Fitting a nanobody to a bacterial sensory transduction regulator

A binder that covers hydrophobic side chains next to charged ones faces a trade: shielding the former from water is favorable, but burying the latter is costly unless they find partners. The site on this sensory transduction regulator from Pasteurellaceae posed that problem, with nonpolar side chains, acidic groups and exposed loop backbone side by side.

Target sequence: MSNQYTAEEIKEILLDEGYRSVTIVKEDIAVLKVNGNNYLIALYENGDIQLVYVVAMPMLSLEKVNDWNANHRLGCLYVDEANKLSFSITLPALGERLSKARIVKGVSSMLNAVRTIDIFEFVED

Starting nanobody: QLQLVESGGGLVQAGGSMRLSCAASRNIDGALMGWHRQAPGKQRELVAKILDINTKYADSVKGRFTISRDNTKNTVYLQMNSLKVEDTAVYYCAARLPGSREDYWGQGTQVTVSS

Folding the sequences together gives this model.
Amino acid sequence: MSNQYTAEEIKEILLDEGYRSVTIVKEDIAVLKVNGNNYLIALYENGDIQLVYVVAMPMLSLEKVNDWNANHRLGCLYVDEANKLSFSITLPALGERLSKARIVKGVSSMLNAVRTIDIFEFVED
Amino acid sequence: QLQLVESGGGLVQAGGSMRLSCAASRNIDGALMGWHRQAPGKQRELVAKILDINTKYADSVKGRFTISRDNTKNTVYLQMNSLKVEDTAVYYCAARLPGSREDYWGQGTQVTVSS
């Protein structure tokens, strides 16, 4: 019926893959913790899965955030209304239910991308 | 206002270890915390900084010093191992709170490394 995953289904997939810390926040929201980083997993009705990394920051340089986006092809870096640096990758369902394999690869891509983000670079001088 | 108080400095022989503490007067969750040092006749320089779980170190201390934080105690630490005479300096704790441009500084603690 629905292409939407539940947080319980995502948790099962990630635990089977060997991840050890997955917390269900709501039926459509889970949190994955890896190496001290928290990754929000938002599950949409259309089947899209959004992965978000968020960190509280001192005053940020929007110019440097924009420059990062202009030079990187995967994901979006932005500042939310609470002055938190956010990095988001969305796995598009495109009218289907995402396969387990695509979800696992999407999560791996998120972890690799976050490893390359030097958050100190965005602190306003 | 935020107050920062360093402790743990003193005299140590080269090759020794020392742990500095920085106690904050209020919550430091989400704050950029750092240790800086100023040797006689030199400008103050960054030693280590921590934001969330992310750390950076000056090249001169990589592998020897470790910055850490305990947010439940509002405290930041600098573990200094394999100390060298050139590490002799006044060590300062610094903080920049979430969403802020303002830096807060402690009064410093003297570290003296003798040969």

Residues are numbered sequentially along each chain, without an antibody scheme. The nanobody's binding loops, CDR1, CDR2 and CDR3, faced the target's Ala56 to Met59 loop and its helical Ile119 and Phe120, flanked by Asp118 and Glu124. Each step made one mutation in the template, meaning the best design so far. Every structure, gain, loss and tie described here was computed rather than measured.

The first step, Lys49Arg in CDR2, scored below the template. Both side chains lay against target Phe120, but the nanobody's Asp52 lost its contact with target Val55. The charge was unchanged, so arginine's broader tip may have nudged the loop.

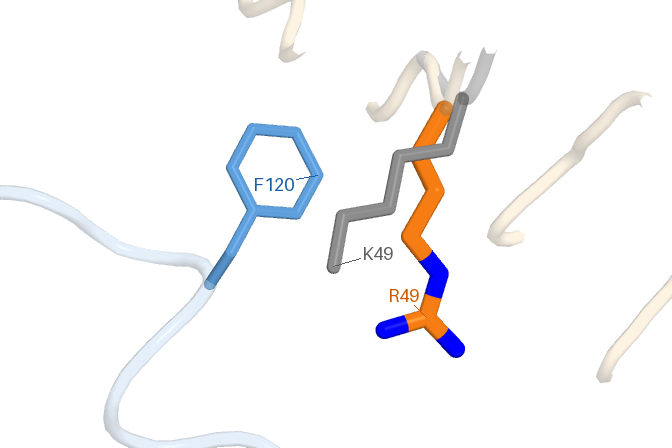
Lys49Arg beside target Phe120, with the old side chain gray, the new one orange and the target's residues blue. The close-ups each come from a single predicted structure, whose polar contacts are dashed; the discussion ignores those that don't recur across predictions.

Leu51Asp, also in CDR2, scored far below the template. Leucine had nestled among target Met57, Pro58, Ile119 and Phe120, bridging loop and helix. With aspartate, the nanobody could not be placed reliably, probably because a carboxylate gives up its water for little return in such a nonpolar hollow.

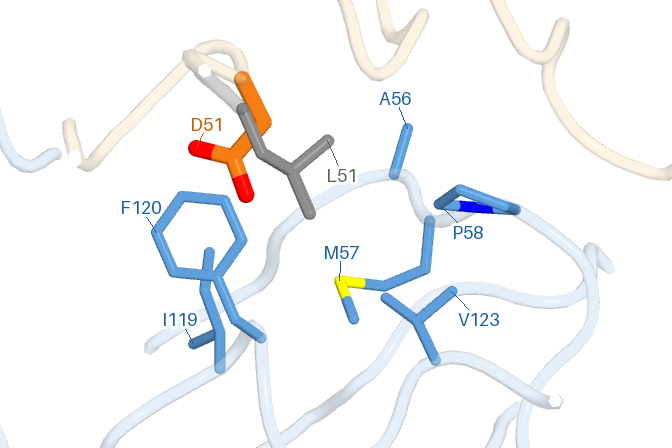
Leu51Asp laid onto the template's pose, among target Met57, Pro58, Ile119 and Phe120.

With Lys56Tyr in CDR2, the design underperformed the template in silico. Lysine had done two jobs, resting against target Phe120 and forming a salt bridge with target Asp118. Tyrosine kept only the packing, which suggested that the charge pair mattered.

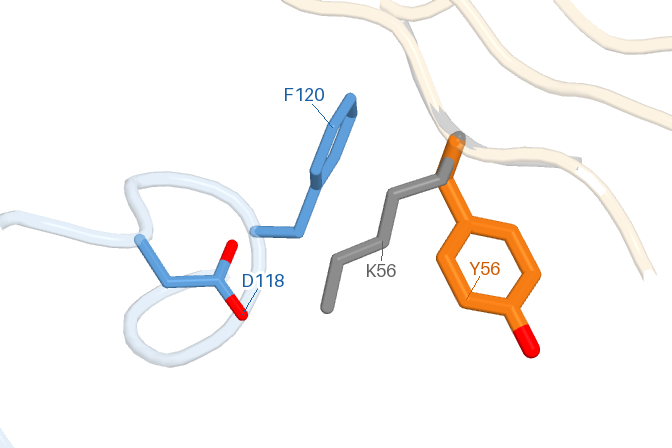
Lys56Tyr with target Asp118 and Phe120.

Gly30Ser in CDR1 scored level with the template and was not kept. Glycine had grazed target Ala56 and Met57, and serine grazed only Ala56, a small change at the edge of the interface.

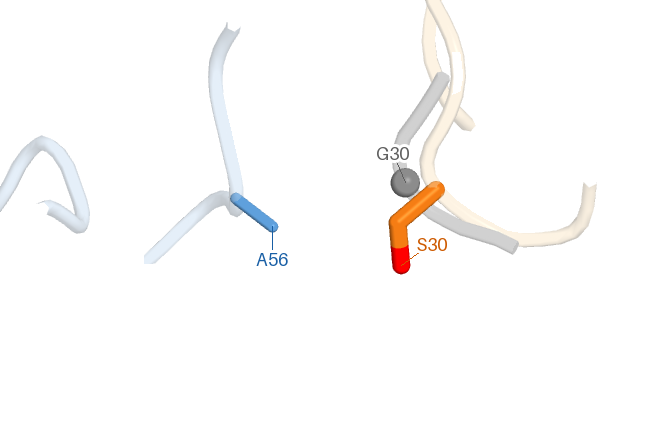
Gly30Ser near target Ala56.

Leu51Tyr made the nanobody far less likely to bind than the template, by the model. Leucine's fit between the target's loop and helix gave way to a complex with no dependable arrangement. Tyrosine offers ample nonpolar surface, but its rigid, hydroxyl-tipped ring was probably too large for the space.

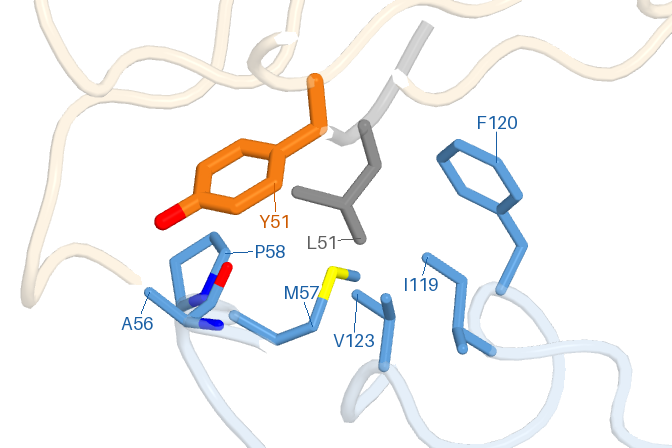
Leu51Tyr among target Met57, Pro58, Ile119 and Phe120.

Leu32Ile in CDR1 underperformed the template in silico by a wide margin. Isoleucine retained target Pro58 and Phe120 and added Val123, but the nanobody's Leu51 lost target Pro58 and its Asp52 lost target Val55. Branching closer to the backbone may have disturbed the neighboring fit, even though the two residues are isomers.

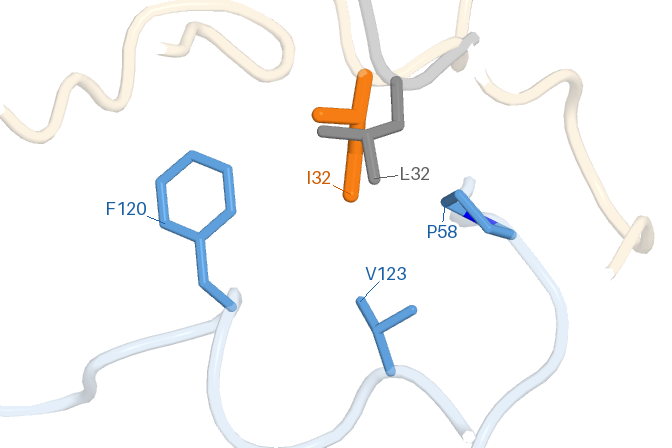
Leu32Ile with target Pro58, Phe120 and Val123.

Back in CDR2, Leu51His scored far below the template. Histidine kept target Met57, Ile119 and Phe120 and hydrogen-bonded to the backbone of target Ala56. It no longer packed against target Pro58, however, and the nanobody's Asp52 lost target Val55. Together, the three replacements suggested that this hollow suited a nonpolar side chain of leucine's size and shape.

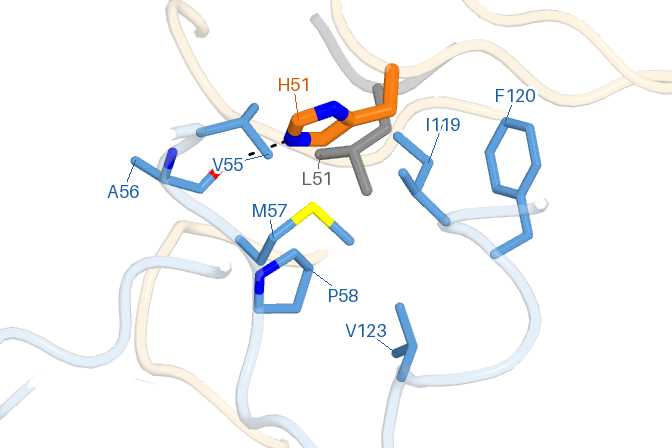
Leu51His among target Ala56, Met57, Pro58, Ile119 and Phe120.

Asn54Met in CDR2 left the design about as likely to bind as the template, by the model. Methionine preserved asparagine's contacts with target Ile119 and Phe120 and also reached Asp118. The added reach brought no evident benefit, and asparagine stayed.

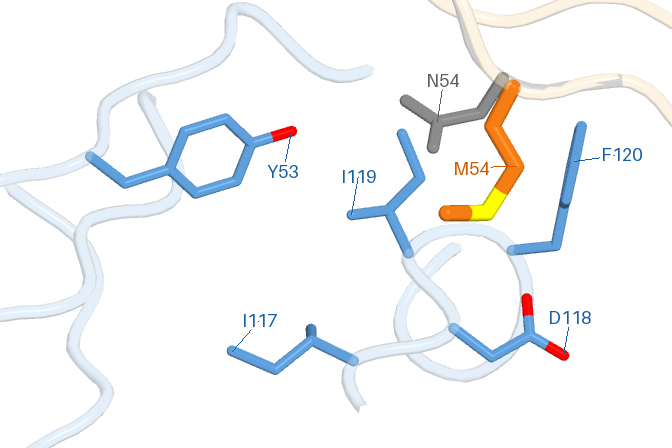
Asn54Met beside target Asp118, Ile119 and Phe120.

Asp52Ile, in the same loop, scored below the template. Isoleucine held on to target Val55 and added Ile119, while the nanobody's adjacent Leu51 lost target Pro58. A branched, nonpolar residue may have altered the loop's shape, though the contacts did not settle the cause.

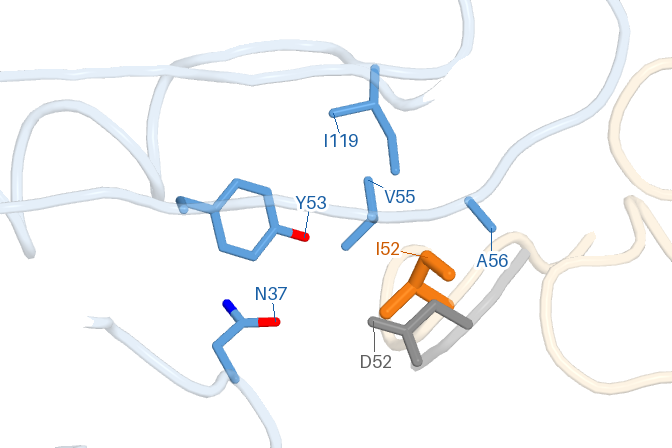
Asp52Ile with target Tyr53, Val55 and Ile119.

Pro98Asn in CDR3 outperformed the template in silico and was carried forward. Proline had brushed target Met57 and Pro58, and asparagine extended this light contact to Ala56 and Asn83. Removing proline's ring may have let the backbone settle more comfortably. The nanobody's Leu51 lost target Pro58 here too, so that loss alone could not explain the earlier setbacks.

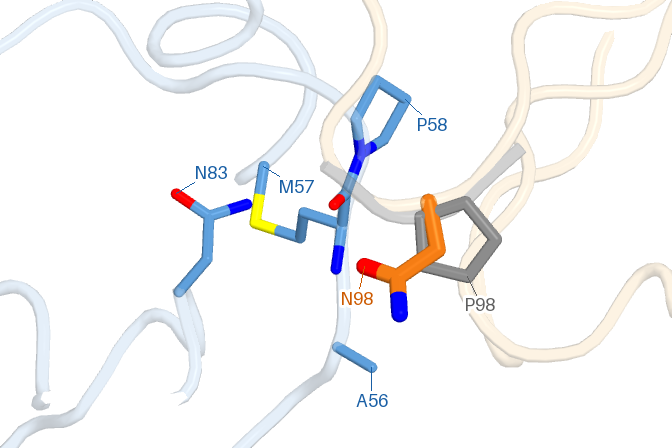
Pro98Asn near target Ala56, Met57, Pro58 and Asn83.

Ile53Lys in CDR2 scored below the new template. Both residues lay against target Gly36, so the contacts offered no clear explanation. Lysine's charge had no evident partner, which may have counted against it.

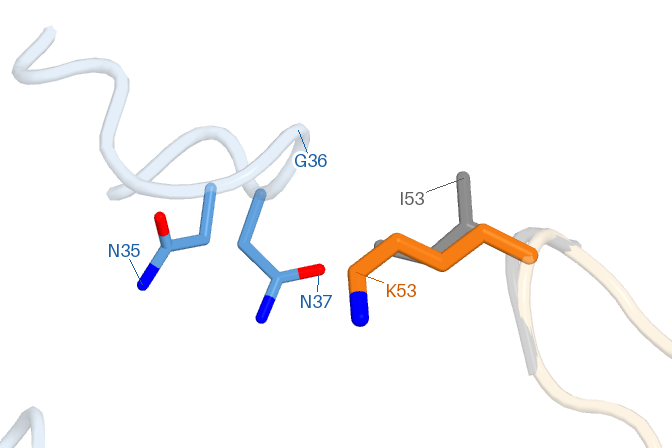
Ile53Lys beside target Asn35, Gly36 and Asn37.

After Arg96Asp in CDR3, the model rated the nanobody far less likely to bind than the template. Arginine had packed against target Pro58 and Val123 and hydrogen-bonded to the backbone of Glu124, whereas the variant had no trustworthy placement. Aspartate was probably too short for those contacts, and its charge would be unwelcome near the target's acidic Glu124.

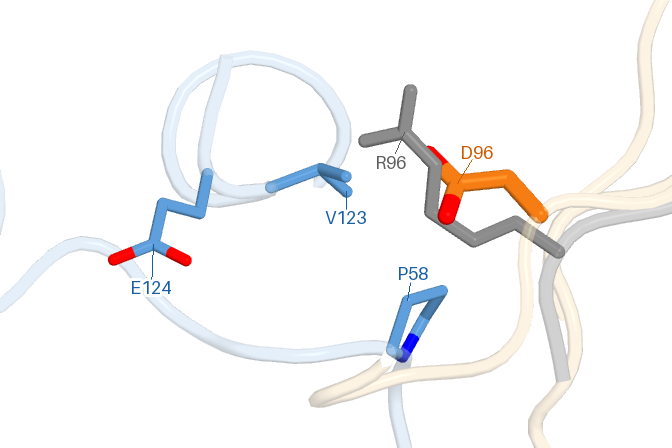
Arg96Asp laid onto the template's pose, with target Pro58, Val123 and Glu124.

Ala31Gly in CDR1 roughly matched the template in silico and was set aside. Either residue only skimmed target Pro58, so alanine's methyl group appeared to contribute little.

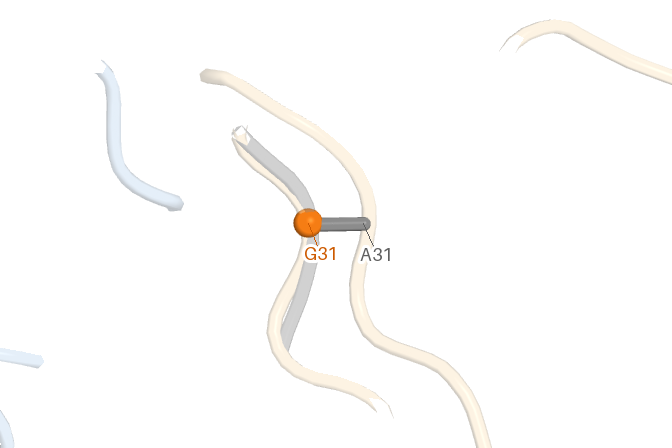
Ala31Gly, with no target residue close enough to be drawn.

Thr55Val in CDR2 scored about the same as the template, which stayed unchanged. Swapping a hydroxyl for a methyl preserved the shape and the faint contact with target Phe120, suggesting that polarity mattered little here.

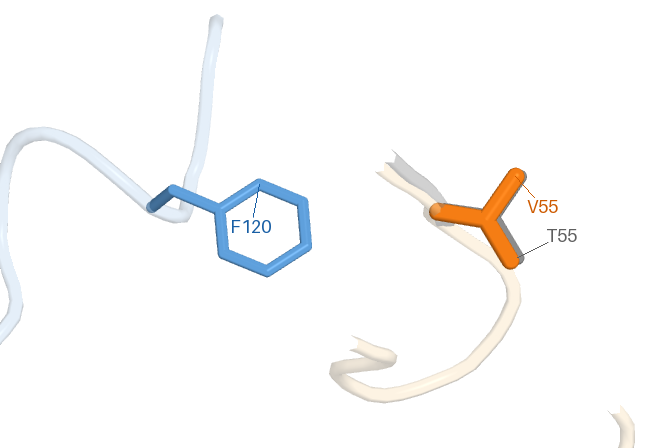
Thr55Val near target Phe120.

Gly30Ser, now made alongside Asn98, scored far below the template. Glycine had lightly touched target Ala56, Met57 and Pro58, and serine kept only Ala56. Elsewhere, the nanobody's Leu51 regained target Pro58 and its Ile53 regained target Asn37, so the contacts did not explain so large a drop. This mutation had been neutral alongside Pro98, which suggested that CDR1's tolerance depended on CDR3.

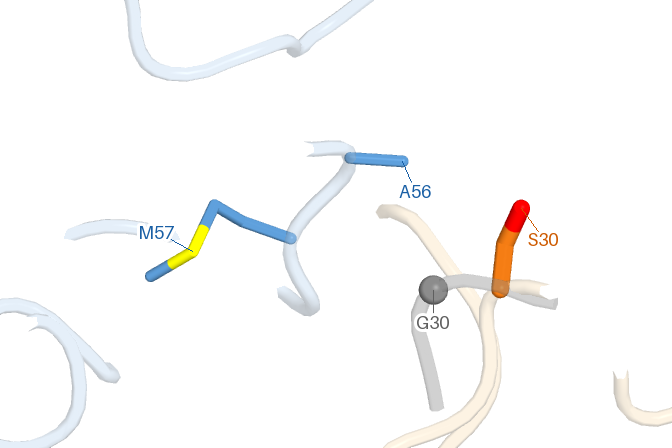
Gly30Ser near target Ala56 and Met57.

Leu97Glu in CDR3 performed on a par with the template in silico and was not adopted. Both residues made only glancing contact with target Pro58, against which the nanobody's Leu51 packed once more. The new charge could probably remain in water.

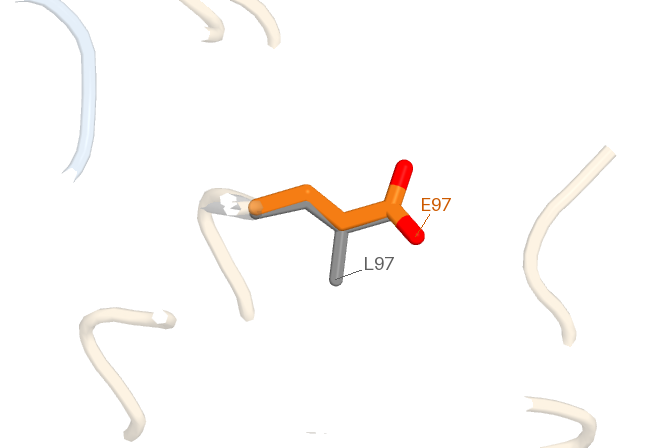
Leu97Glu, with no target residue near enough to be shown.

With Asn54His in CDR2, binding became less likely than for the template, by the model. Histidine kept target Ile119 and Phe120 and gained a hydrogen bond to target Tyr53, leaving no obvious reason for the decline. Since flexible methionine had been tolerated on the earlier template, the rigid ring may have been harder to accommodate.

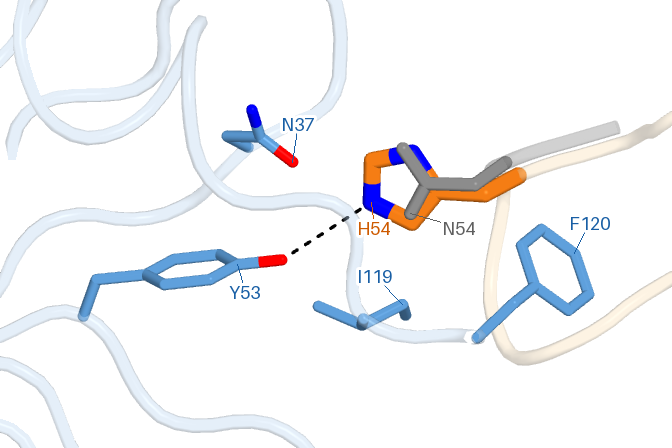
Asn54His with target Tyr53, Ile119 and Phe120.

Asn98Tyr in CDR3 scored above the template and was carried forward. Where asparagine had only brushed the surface, tyrosine packed against target Ala56, Asn83 and Lys84 and hydrogen-bonded to the backbone of Ala82. Its ring probably spanned a gap that proline and asparagine could not, supplying a broad packing face and a polar tip together.

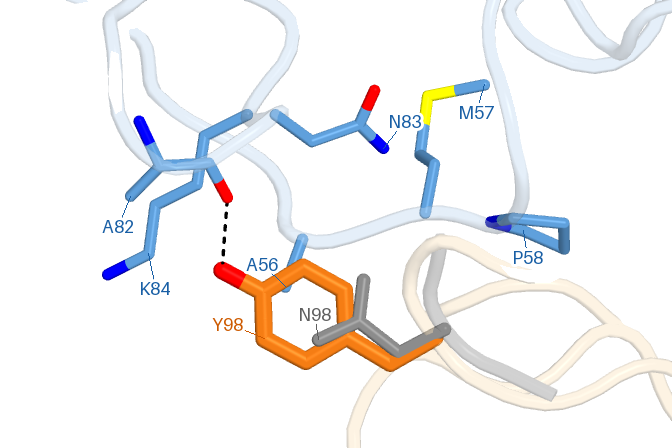
Asn98Tyr among target Ala56, Ala82, Asn83 and Lys84.

Gly30Gln in CDR1 greatly underperformed the Tyr98 template in silico. Glutamine packed against target Ala56, which glycine had only grazed. Elsewhere, the nanobody's Leu32 gained target Val123 as its Arg96 lost that contact, and its Asp52 lost target Val55. As with serine, a side chain here may have crowded the interface once Pro98 had been replaced.

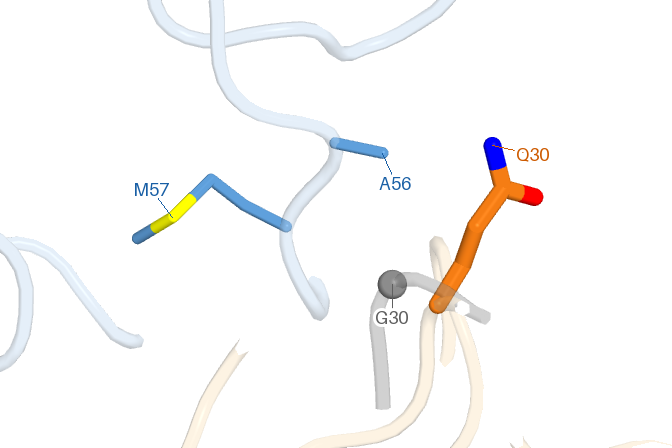
Gly30Gln near target Ala56 and Met57.

The best design overall differed from the start only by Pro98Tyr, reached by way of asparagine. It scored far above the starting nanobody, and its interface was predicted with confidence.

Final nanobody: QLQLVESGGGLVQAGGSMRLSCAASRNIDGALMGWHRQAPGKQRELVAKILDINTKYADSVKGRFTISRDNTKNTVYLQMNSLKVEDTAVYYCAARLYGSREDYWGQGTQVTVSS

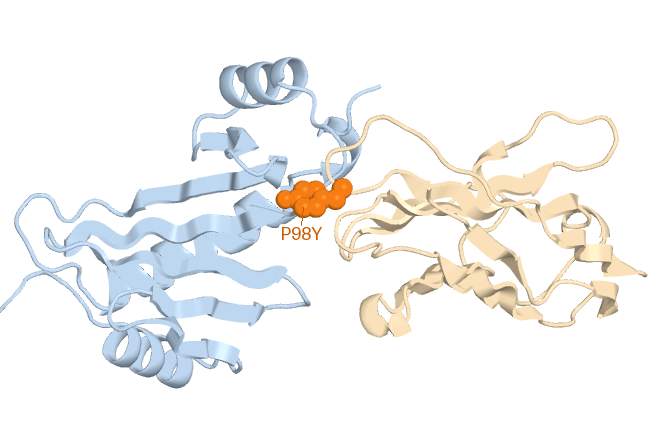
The final complex, with the target pale blue, the nanobody pale orange and the Pro98Tyr side chain as orange spheres.

Against this target, the predictions favored a closely fitted hydrophobic center, with the nanobody's Leu51 against target Met57, Ile119 and Phe120, and its Leu32 against target Pro58 and Phe120. Around that center they favored long, positive side chains: Lys56 paired with target Asp118, and Arg96 reaching the backbone of target Glu124. At nanobody position 98 they preferred tyrosine, which extended the interface to target Ala82, Asn83 and Lys84. The nanobody's Lys49, Asp52 and Ile53 each fared better than the one alternative tried. Its Gly99 and Ser100 made backbone hydrogen bonds with target Met57 and Met59, and its Arg101 formed a salt bridge with target Glu124, although no step tested their importance.

The predictions disfavored acidic or aromatic residues at nanobody position 51, isoleucine at 32, histidine at 54, and loss of the positive side chain at 56 or 96. Positions 31, 55 and 97 accepted the mutations tried without gain, as did 54 with methionine. Once position 98 had changed, the predictions favored keeping glycine at 30.